# Fitting a nanobody to a Sel1 repeat protein

How can one binder cover greasy side chains while also satisfying the charges and exposed backbone beside them? This site on a Sel1 repeat protein from an unclassified Sphingomonas presents all three, spread over helices and loops.

Target sequence: MGIGLEGARFLQESRAEEAQRDTGAAWFELGICYSSGTGGTVIDLVEAHKWFNLAAMSGLEDAQHWRAEIACDMTPRQIADAQKAARAFLRTEVHAH

Starting nanobody: QVQLVESGGGLVQAGGSLRLSCAASGSFLSIGFAGWYRQAPGKQREVVATSFPDEPPDYADSVKGRFTISRDNDKNTVDLQMNNLKPEDTADYYCRALVRLSDGKAYLYWGQGTQVTVSS

Structure prediction before any mutation:
């Protein structure tokens, strides 16, 4: 599976469009994409863990499960980097009007 | 359907204080991440303060020690206490929050903004 429609839309959408969609699902699709390398991506477990962290924050239990599963193949440094990236994403990601 | 509504903005003299409040209107289960952002005329929107569940708040360097983000569990608001205000704090202030609705899905919202003007 490549970057799903919701994931791709999330990366490119305006503020108004963002408010109309299931953000947790979009983040989960991105996590799946990077954990499997589908849709023209390369497997990147740090990026996958970041997106699963964000999806889990939205309350998705599947994201918590997959985060734990991929963590088995990650170093503690990689996990820390992914957690930091998830927080930074929300802190610094703003949409221009 | 949920809207984030900011309040508490206005005109204040330098050195003064304001308290901004962000309320989620409508039916929702919880607010996870929340943050305050600001945009001065002609500038890009920038982060001011963020609140993640179970973590200490984080602040932009320019407001550290002067601004405090907090959650009011009684009112279900995310507040920004702004003390020792300076003219460079003049901006539109926006709240942003990850809101879990009664359908179990989560949505990332921006508020419509509240104007803060700090005169010298």
């Amino acid at each position: 599976m490549g970057i799903g429609l919701e994931g791709a839309r999330f990366l490119q959408e305006s503020r108004a469009e963002e408010a109309q969609r299931d953000t947790g699902a979009a983040w989960f699709e991105l996590g799946i994409c990077y954990s499997s390398g589908t849709g023209g991506t390369v497997i990147d477990l740090v990026e996958a863990h970041k997106w699963f962290n964000l999806a889990a924050m939205s309350g998705l239990e599947d994201a918590q499960h997959w985060r734990a599963e991929i963590a088995c193949d990650m170093t503690p440094r990689q996990i820390a980097d992914a957690q930091k990236a998830a927080r930074a994403f929300l802190r610094t990601e703003v949409h221009a009007h | 359907q949920v809207q984030l509504v900011e309040s508490g903005g206005g005109l204040v003299q330098a050195g003064g204080s304001l308290r901004l409040s962000c309320a989620a209107s409508g039916s929702f289960l919880s607010i996870g991440f929340a943050g305050w952002y600001r945009q001065a005329p002609g500038k890009q929107r920038e982060v001011v303060a963020t609140s993640f569940p179970d973590e200490p708040p984080d602040y932009a360097d320019s407001v550290k020690g002067r601004f405090t983000i907090s959650r009011d569990n009684d009112k279900n608001t995310v507040d920004l206490q702004m003390n020792n205000l300076k003219p460079e704090d003049t901006a539109d202030y926006y709240c942003r929050a990850l809101v879990r609705l009664s359908d179990g899905k989560a949505y990332l919202y921006w508020g419509q903004g509240t104007q803060v003007t700090v005169s010298s």

Every structure and change in binding here is predicted, and none is measured. Each variant is built on the best design so far, the incumbent, and compared with it. Numbering is sequential along each chain, without an antibody scheme, and residues belong to the nanobody unless marked as the target's.

## R100→N/Y107→Q

In CDR3, R100 rests on target G59, and Y107 on target R21 and D22. What do two amides do here?

Prediction: The variant comes out far behind and cannot be placed reliably. Shorter side chains may give up contact, but the substitutions cannot be judged separately.

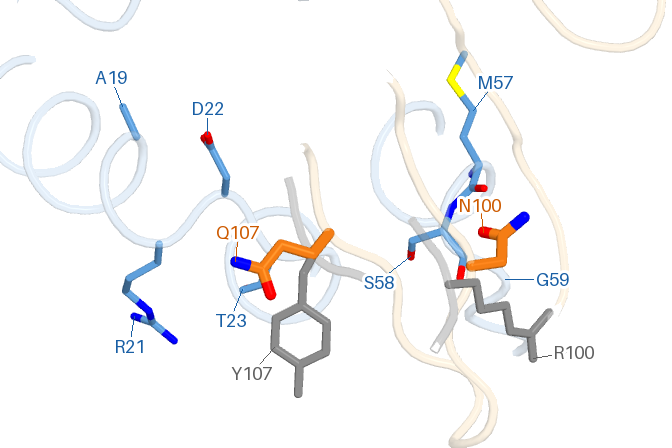
R100→N/Y107→Q near target R21, D22 and G59, with old side chains gray, new ones orange and target residues blue. These views use one predicted model apiece and draw its polar contacts as dashes; some don't hold up in repeat predictions, and the text doesn't count them.

## Y107→L

What if leucine alone replaces the ring lying against target R21 and D22?

Prediction: It is expected to destabilize the complex. Its position is uncertain, but a purely hydrocarbon side chain probably suits this polar loop poorly.

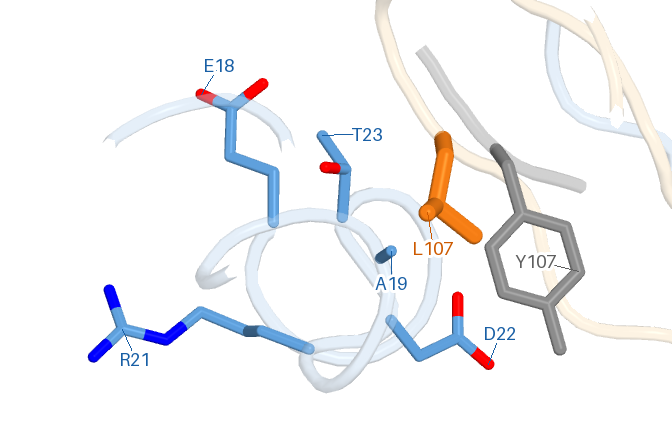
Y107→L beside target R21, D22 and T23.

## L108→Y

L108 in CDR3 touches target T23 and W27, and its backbone hydrogen-bonds to that threonine. How does tyrosine compare?

Prediction: It falls behind, with no dependable binding geometry. The ring may be too bulky for the space.

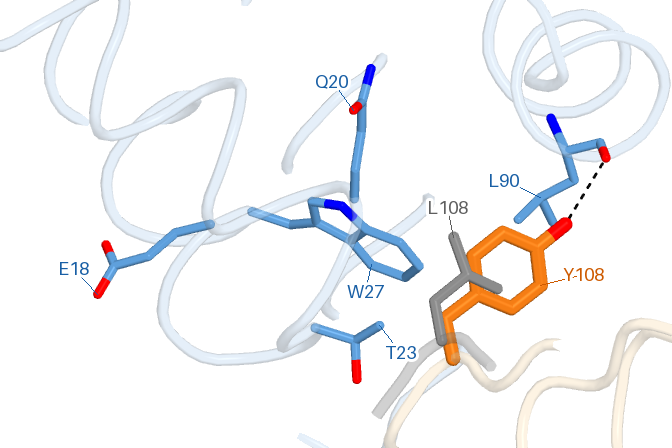
L108→Y near target T23, W27 and L90.

## D58→R

D58 in CDR2 forms a salt bridge with target R91. What follows from reversing its charge?

Prediction: The modelled complex is destabilized and its arrangement unclear. The likely cause is that two positive charges replace an attractive pair.

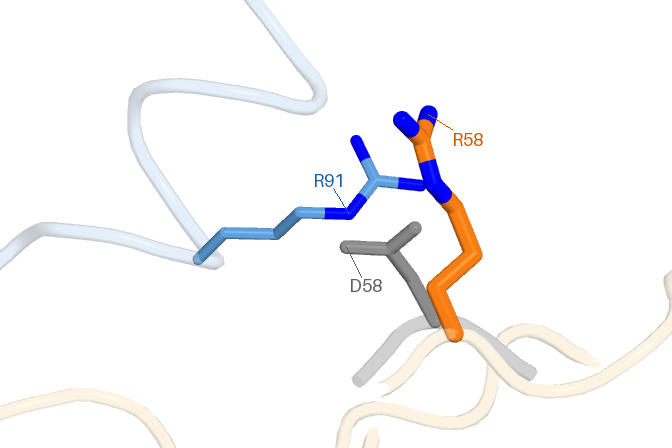
D58→R beside target R91.

## F33→Y/K105→R

F33 in CDR1 meets target L90, and K105 in CDR3 meets target D22. How do two conservative substitutions fare?

Prediction: They come out behind, without a trustworthy structure. A hydroxyl beside leucine could be costly, although the arginine may also contribute.

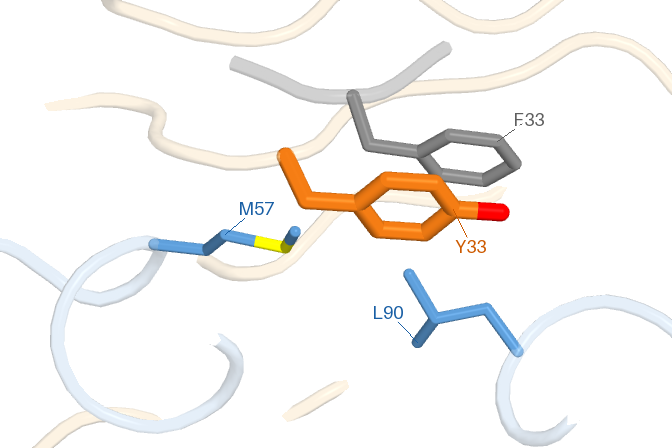
F33→Y near target M57 and L90.

## G32→K

G32 in CDR1 makes no lasting contact with the target. What does a lysine do there?

Prediction: It comes out ahead, and the variant becomes the incumbent. K32 only grazes target M57 and S58, but its surroundings shift. F33 and P53 reach target M57, which L98 leaves for target T23, while T50 loses its packing against target R91 and R96 its salt bridge to target E93. The gain may owe more to this resettling than to the lysine's own contacts.

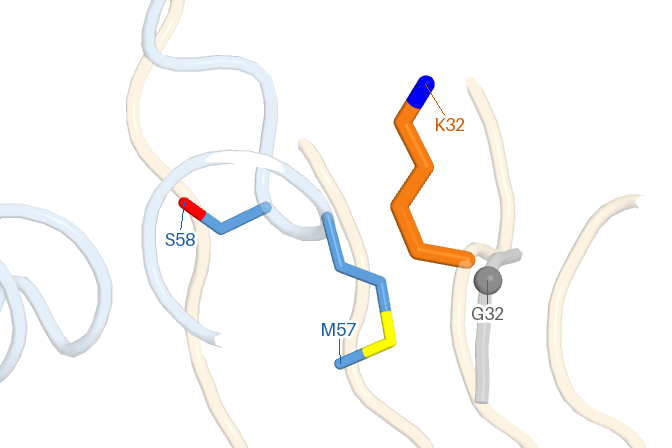
G32→K beside target M57 and S58.

## R100→P/A106→V

R100 lies against target G59, while A106 in CDR3 touches target S58 and pairs backbones with target T23. What do proline and valine change?

Prediction: They are expected to destabilize the complex greatly. V106 keeps alanine's contacts, whereas P100 has no steady partner. Proline may distort the loop, though its effect is not isolated.

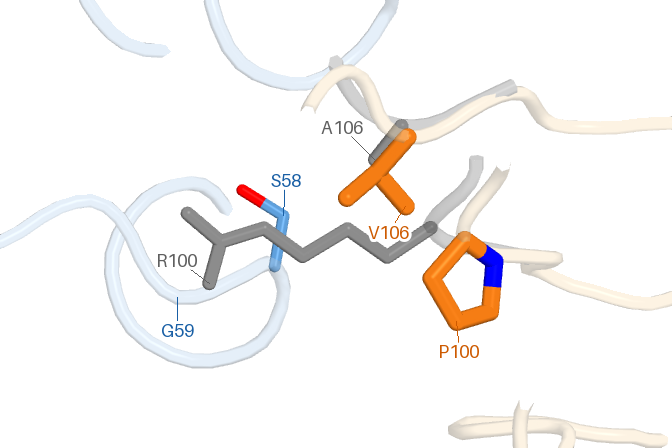
R100→P/A106→V near target S58 and G59.

## K105→R/A106→S

K105 leans on target D22, and A106 on target S58. How do arginine and serine compare?

Prediction: The result is about level, so the incumbent stays. R105 retains its contact, and S106 adds hydrogen bonds to target D22 and G24 but leaves target S58. Losses elsewhere, including the salt bridge from R96 to target E18, may cancel the gains.

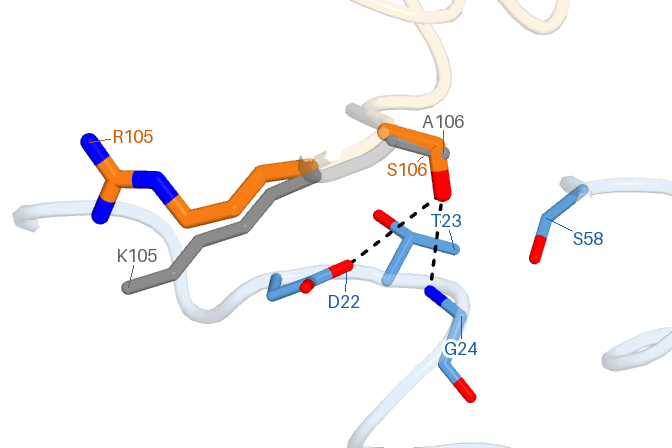
K105→R/A106→S near target D22, G24 and S58.

## R96→K/Y107→N

R96 in CDR3 forms a salt bridge with target E18 and bonds to the backbone of target E93. Y107 now lies on target Q20 and R21. What happens with lysine and asparagine?

Prediction: The pair stabilizes the modelled complex, and both are carried forward. K96 gives up the salt bridge and hydrogen-bonds to the backbone of target L90 and E93. N107 touches target R21 and hydrogen-bonds to target T23, including its backbone, while A106 gains a backbone bond to target G24. Better pairing with exposed backbone plausibly explains the gain, though neither substitution can claim it alone.

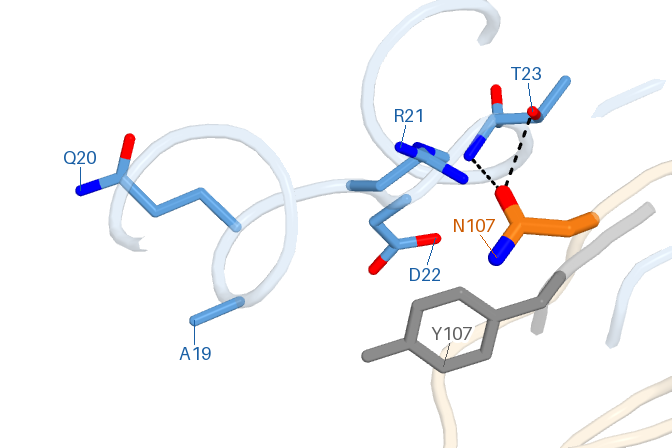
Y107→N beside target Q20, R21 and T23.

## T50→D/L98→G

T50 in CDR2 touches target R91, and L98 in CDR3 sits among target W27, M57 and S58. What do aspartate and glycine bring?

Prediction: The variant lands far behind, with no reliable placement. Removing leucine probably leaves a hydrophobic gap, whatever the aspartate contributes.

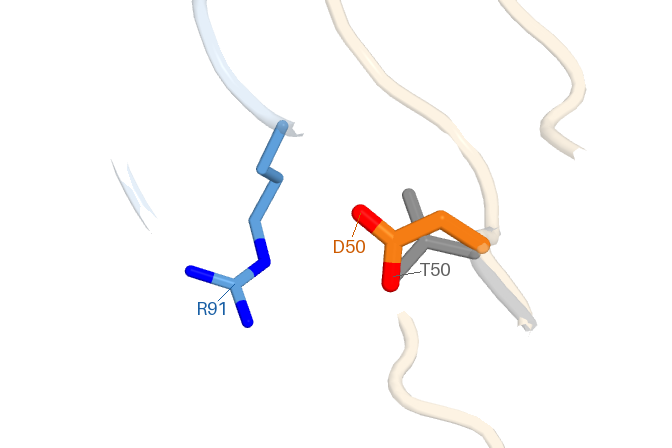
T50→D near target R91, with the variant laid onto the earlier design's pose.

## F52→L/E55→Y

In CDR2, F52 spans target M57, R87 and L90, and E55 forms a salt bridge with target R87. What if they become leucine and tyrosine?

Prediction: A large destabilization is expected, and the geometry is unresolved. Losing the broad ring, adding bulk at 55, or both could be responsible.

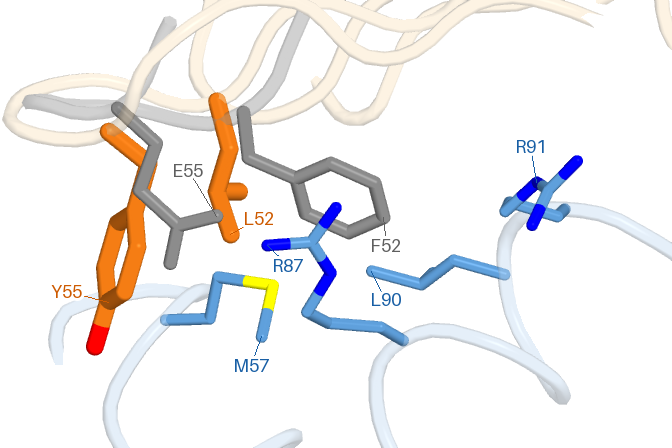
F52→L/E55→Y near target M57, R87 and L90.

## R100→F

R100 still contacts target G59. How does phenylalanine serve in its place?

Prediction: It comes out far behind. F100 touches both target S58 and G59, so its own contacts do not explain the drop. Arginine's charge may matter, as may the packing lost by V47 against target R91 and by P53 against target M57.

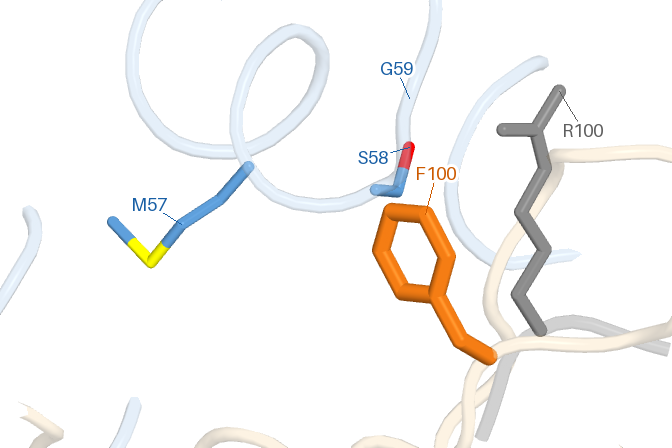
R100→F beside target M57, S58 and G59.

## K105→R/N107→R

K105 touches target D22 and bonds to the backbone of target A19, while N107 bonds to target T23. What do two arginines do?

Prediction: They strongly destabilize the computed complex. Both merely brush target D22, with R105 also skimming target S58, and those hydrogen bonds vanish. Two large cations may not fit this loop together.

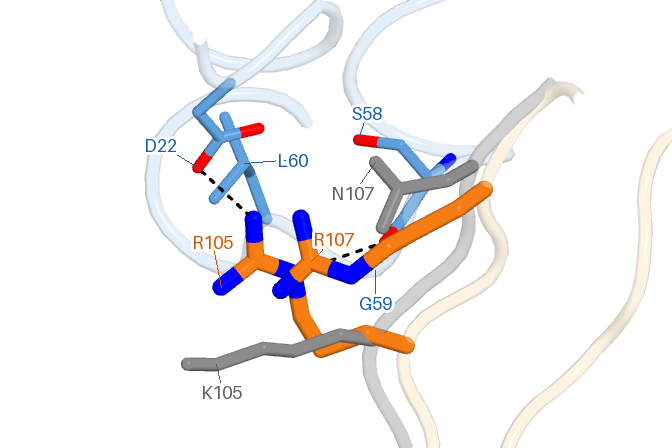
K105→R/N107→R near target D22 and S58, with the old binder laid onto the new pose.

## L98→M/A106→L

L98 nestles against target W27, M57 and S58, and the backbone of A106 bonds along target D22 to G24. How do methionine and leucine fare?

Prediction: They trail by a wide margin and yield no credible arrangement. Either side chain might disturb the close approach of CDR3.

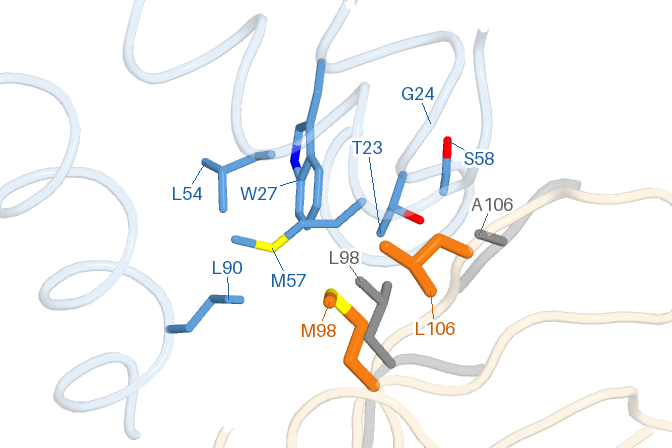
L98→M/A106→L near target T23, W27, M57 and S58.

## L98→M

What does methionine do alone, replacing the leucine against target W27, M57 and S58?

Prediction: This variant also comes out far behind. M98 trades target S58 for target L90, while F52 and P53 lose target M57. Leucine's shape therefore seems to matter beyond its hydrophobicity.

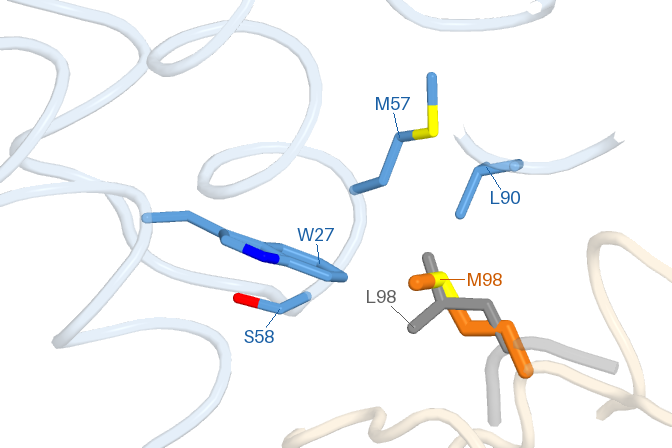
L98→M among target W27, M57, S58 and L90.

## T50→A/N107→L

T50 rests on target R91, and N107 hydrogen-bonds to target T23. What if both become nonpolar?

Prediction: The modelled complex is much less stable. A50 loses steady contact, and L107 lies on target Q20 and R21 without asparagine's hydrogen bonds. Either loss could account for the result.

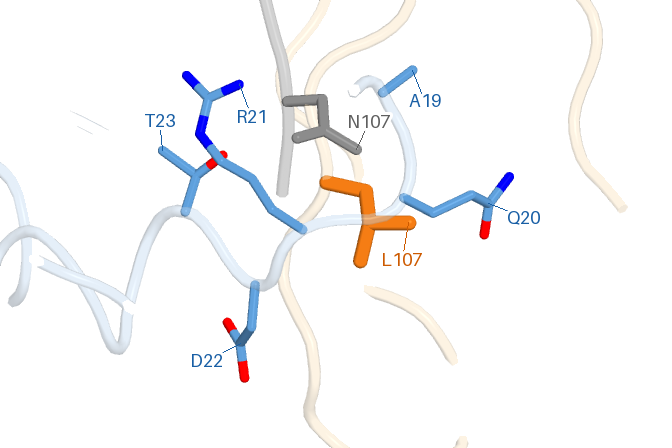
N107→L beside target Q20, R21 and T23.

## E55→Q/L108→I

E55 pairs its charge with target R87, and L108 now touches target W27 and L90. What do glutamine and isoleucine change?

Prediction: The variant moves ahead and becomes the incumbent. Q55 loses the salt bridge and scarcely reaches target R87, while I108 keeps leucine's partners. The contacts do not explain the gain or show which substitution provides it.

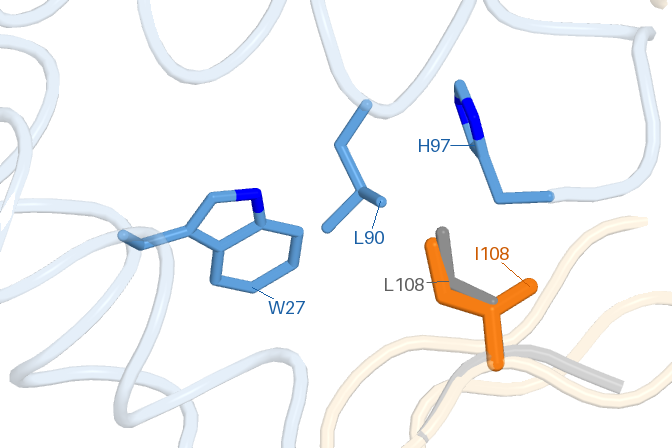
L108→I near target W27 and L90.

## F33→E

F33 lies against target L90. What is the effect of glutamate here?

Prediction: It is expected to destabilize the complex severely, and no clear binding mode emerges. A charged group is probably a poor cover for this hydrophobic patch.

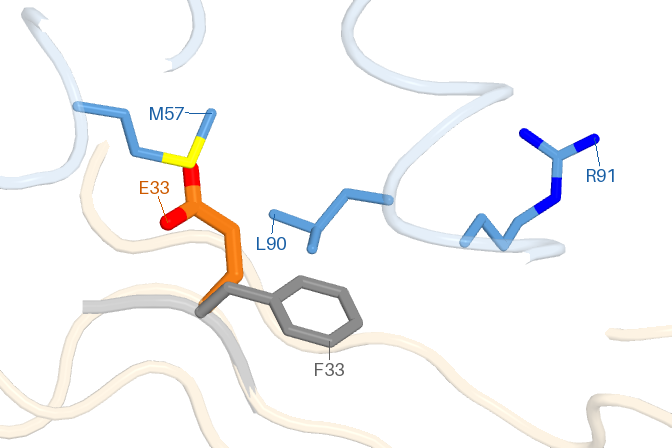
F33→E near target M57, L90 and R91, with the variant laid onto the earlier design's pose.

## D58→F/L98→I

D58 forms its salt bridge with target R91, and L98 contacts target W27, M57 and S58. How do phenylalanine and isoleucine compare?

Prediction: They fall far behind, leaving the placement uncertain. The lost charge pair and the altered branching at 98 are both plausible causes.

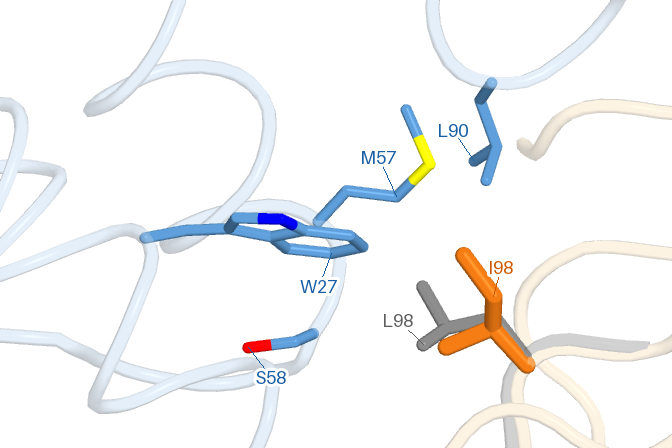
L98→I near target W27, M57 and S58, with the variant laid onto the earlier design's pose.

## G32→K/E55→Q/R96→K/Y107→N/L108→I

The best design carries these five substitutions. It comes out far ahead of the start in the prediction, with a confidently modelled interface.

Final sequence: QVQLVESGGGLVQAGGSLRLSCAASGSFLSIKFAGWYRQAPGKQREVVATSFPDQPPDYADSVKGRFTISRDNDKNTVDLQMNNLKPEDTADYYCKALVRLSDGKANIYWGQGTQVTVSS

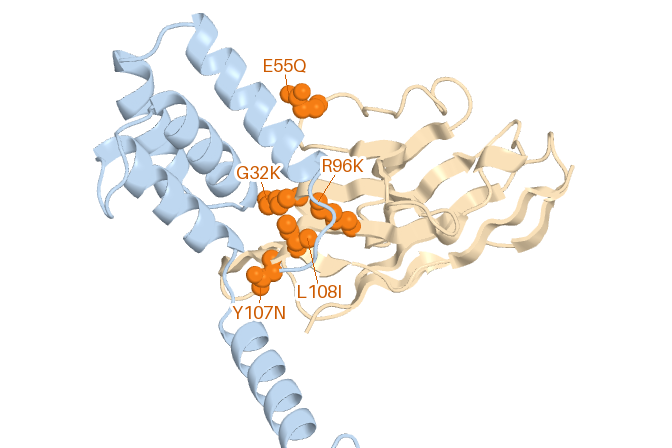
The whole final complex, with the target pale blue, the binder pale orange and side chains that differ from the start as orange spheres.

## What this target wants

The predictions favor a closely fitted hydrophobic center over target W27, M57 and L90: phenylalanines at 33 and 52, leucine at 98, and isoleucine or leucine at 108. Around it, they favor aspartate at 58 facing target R91, lysine at 32 and arginine at 100. Framework residues Y37, R45 and W110 cover target V94, though no variant tests them.

Along target R21 to G24, the preference is for compact residues that hydrogen-bond, as A106 does through its backbone and N107 with its amide. K96 similarly engages the backbone of target L90 and E93. Support for K96 with N107, and for Q55 with I108, comes only in pairs, but both pairs suggest that some salt bridges are dispensable.

The predictions argue against a negative charge at 33, a positive one at 58, leucine at 107, and aromatic rings at 100 or 108. At 98, even methionine is a poor stand-in for leucine.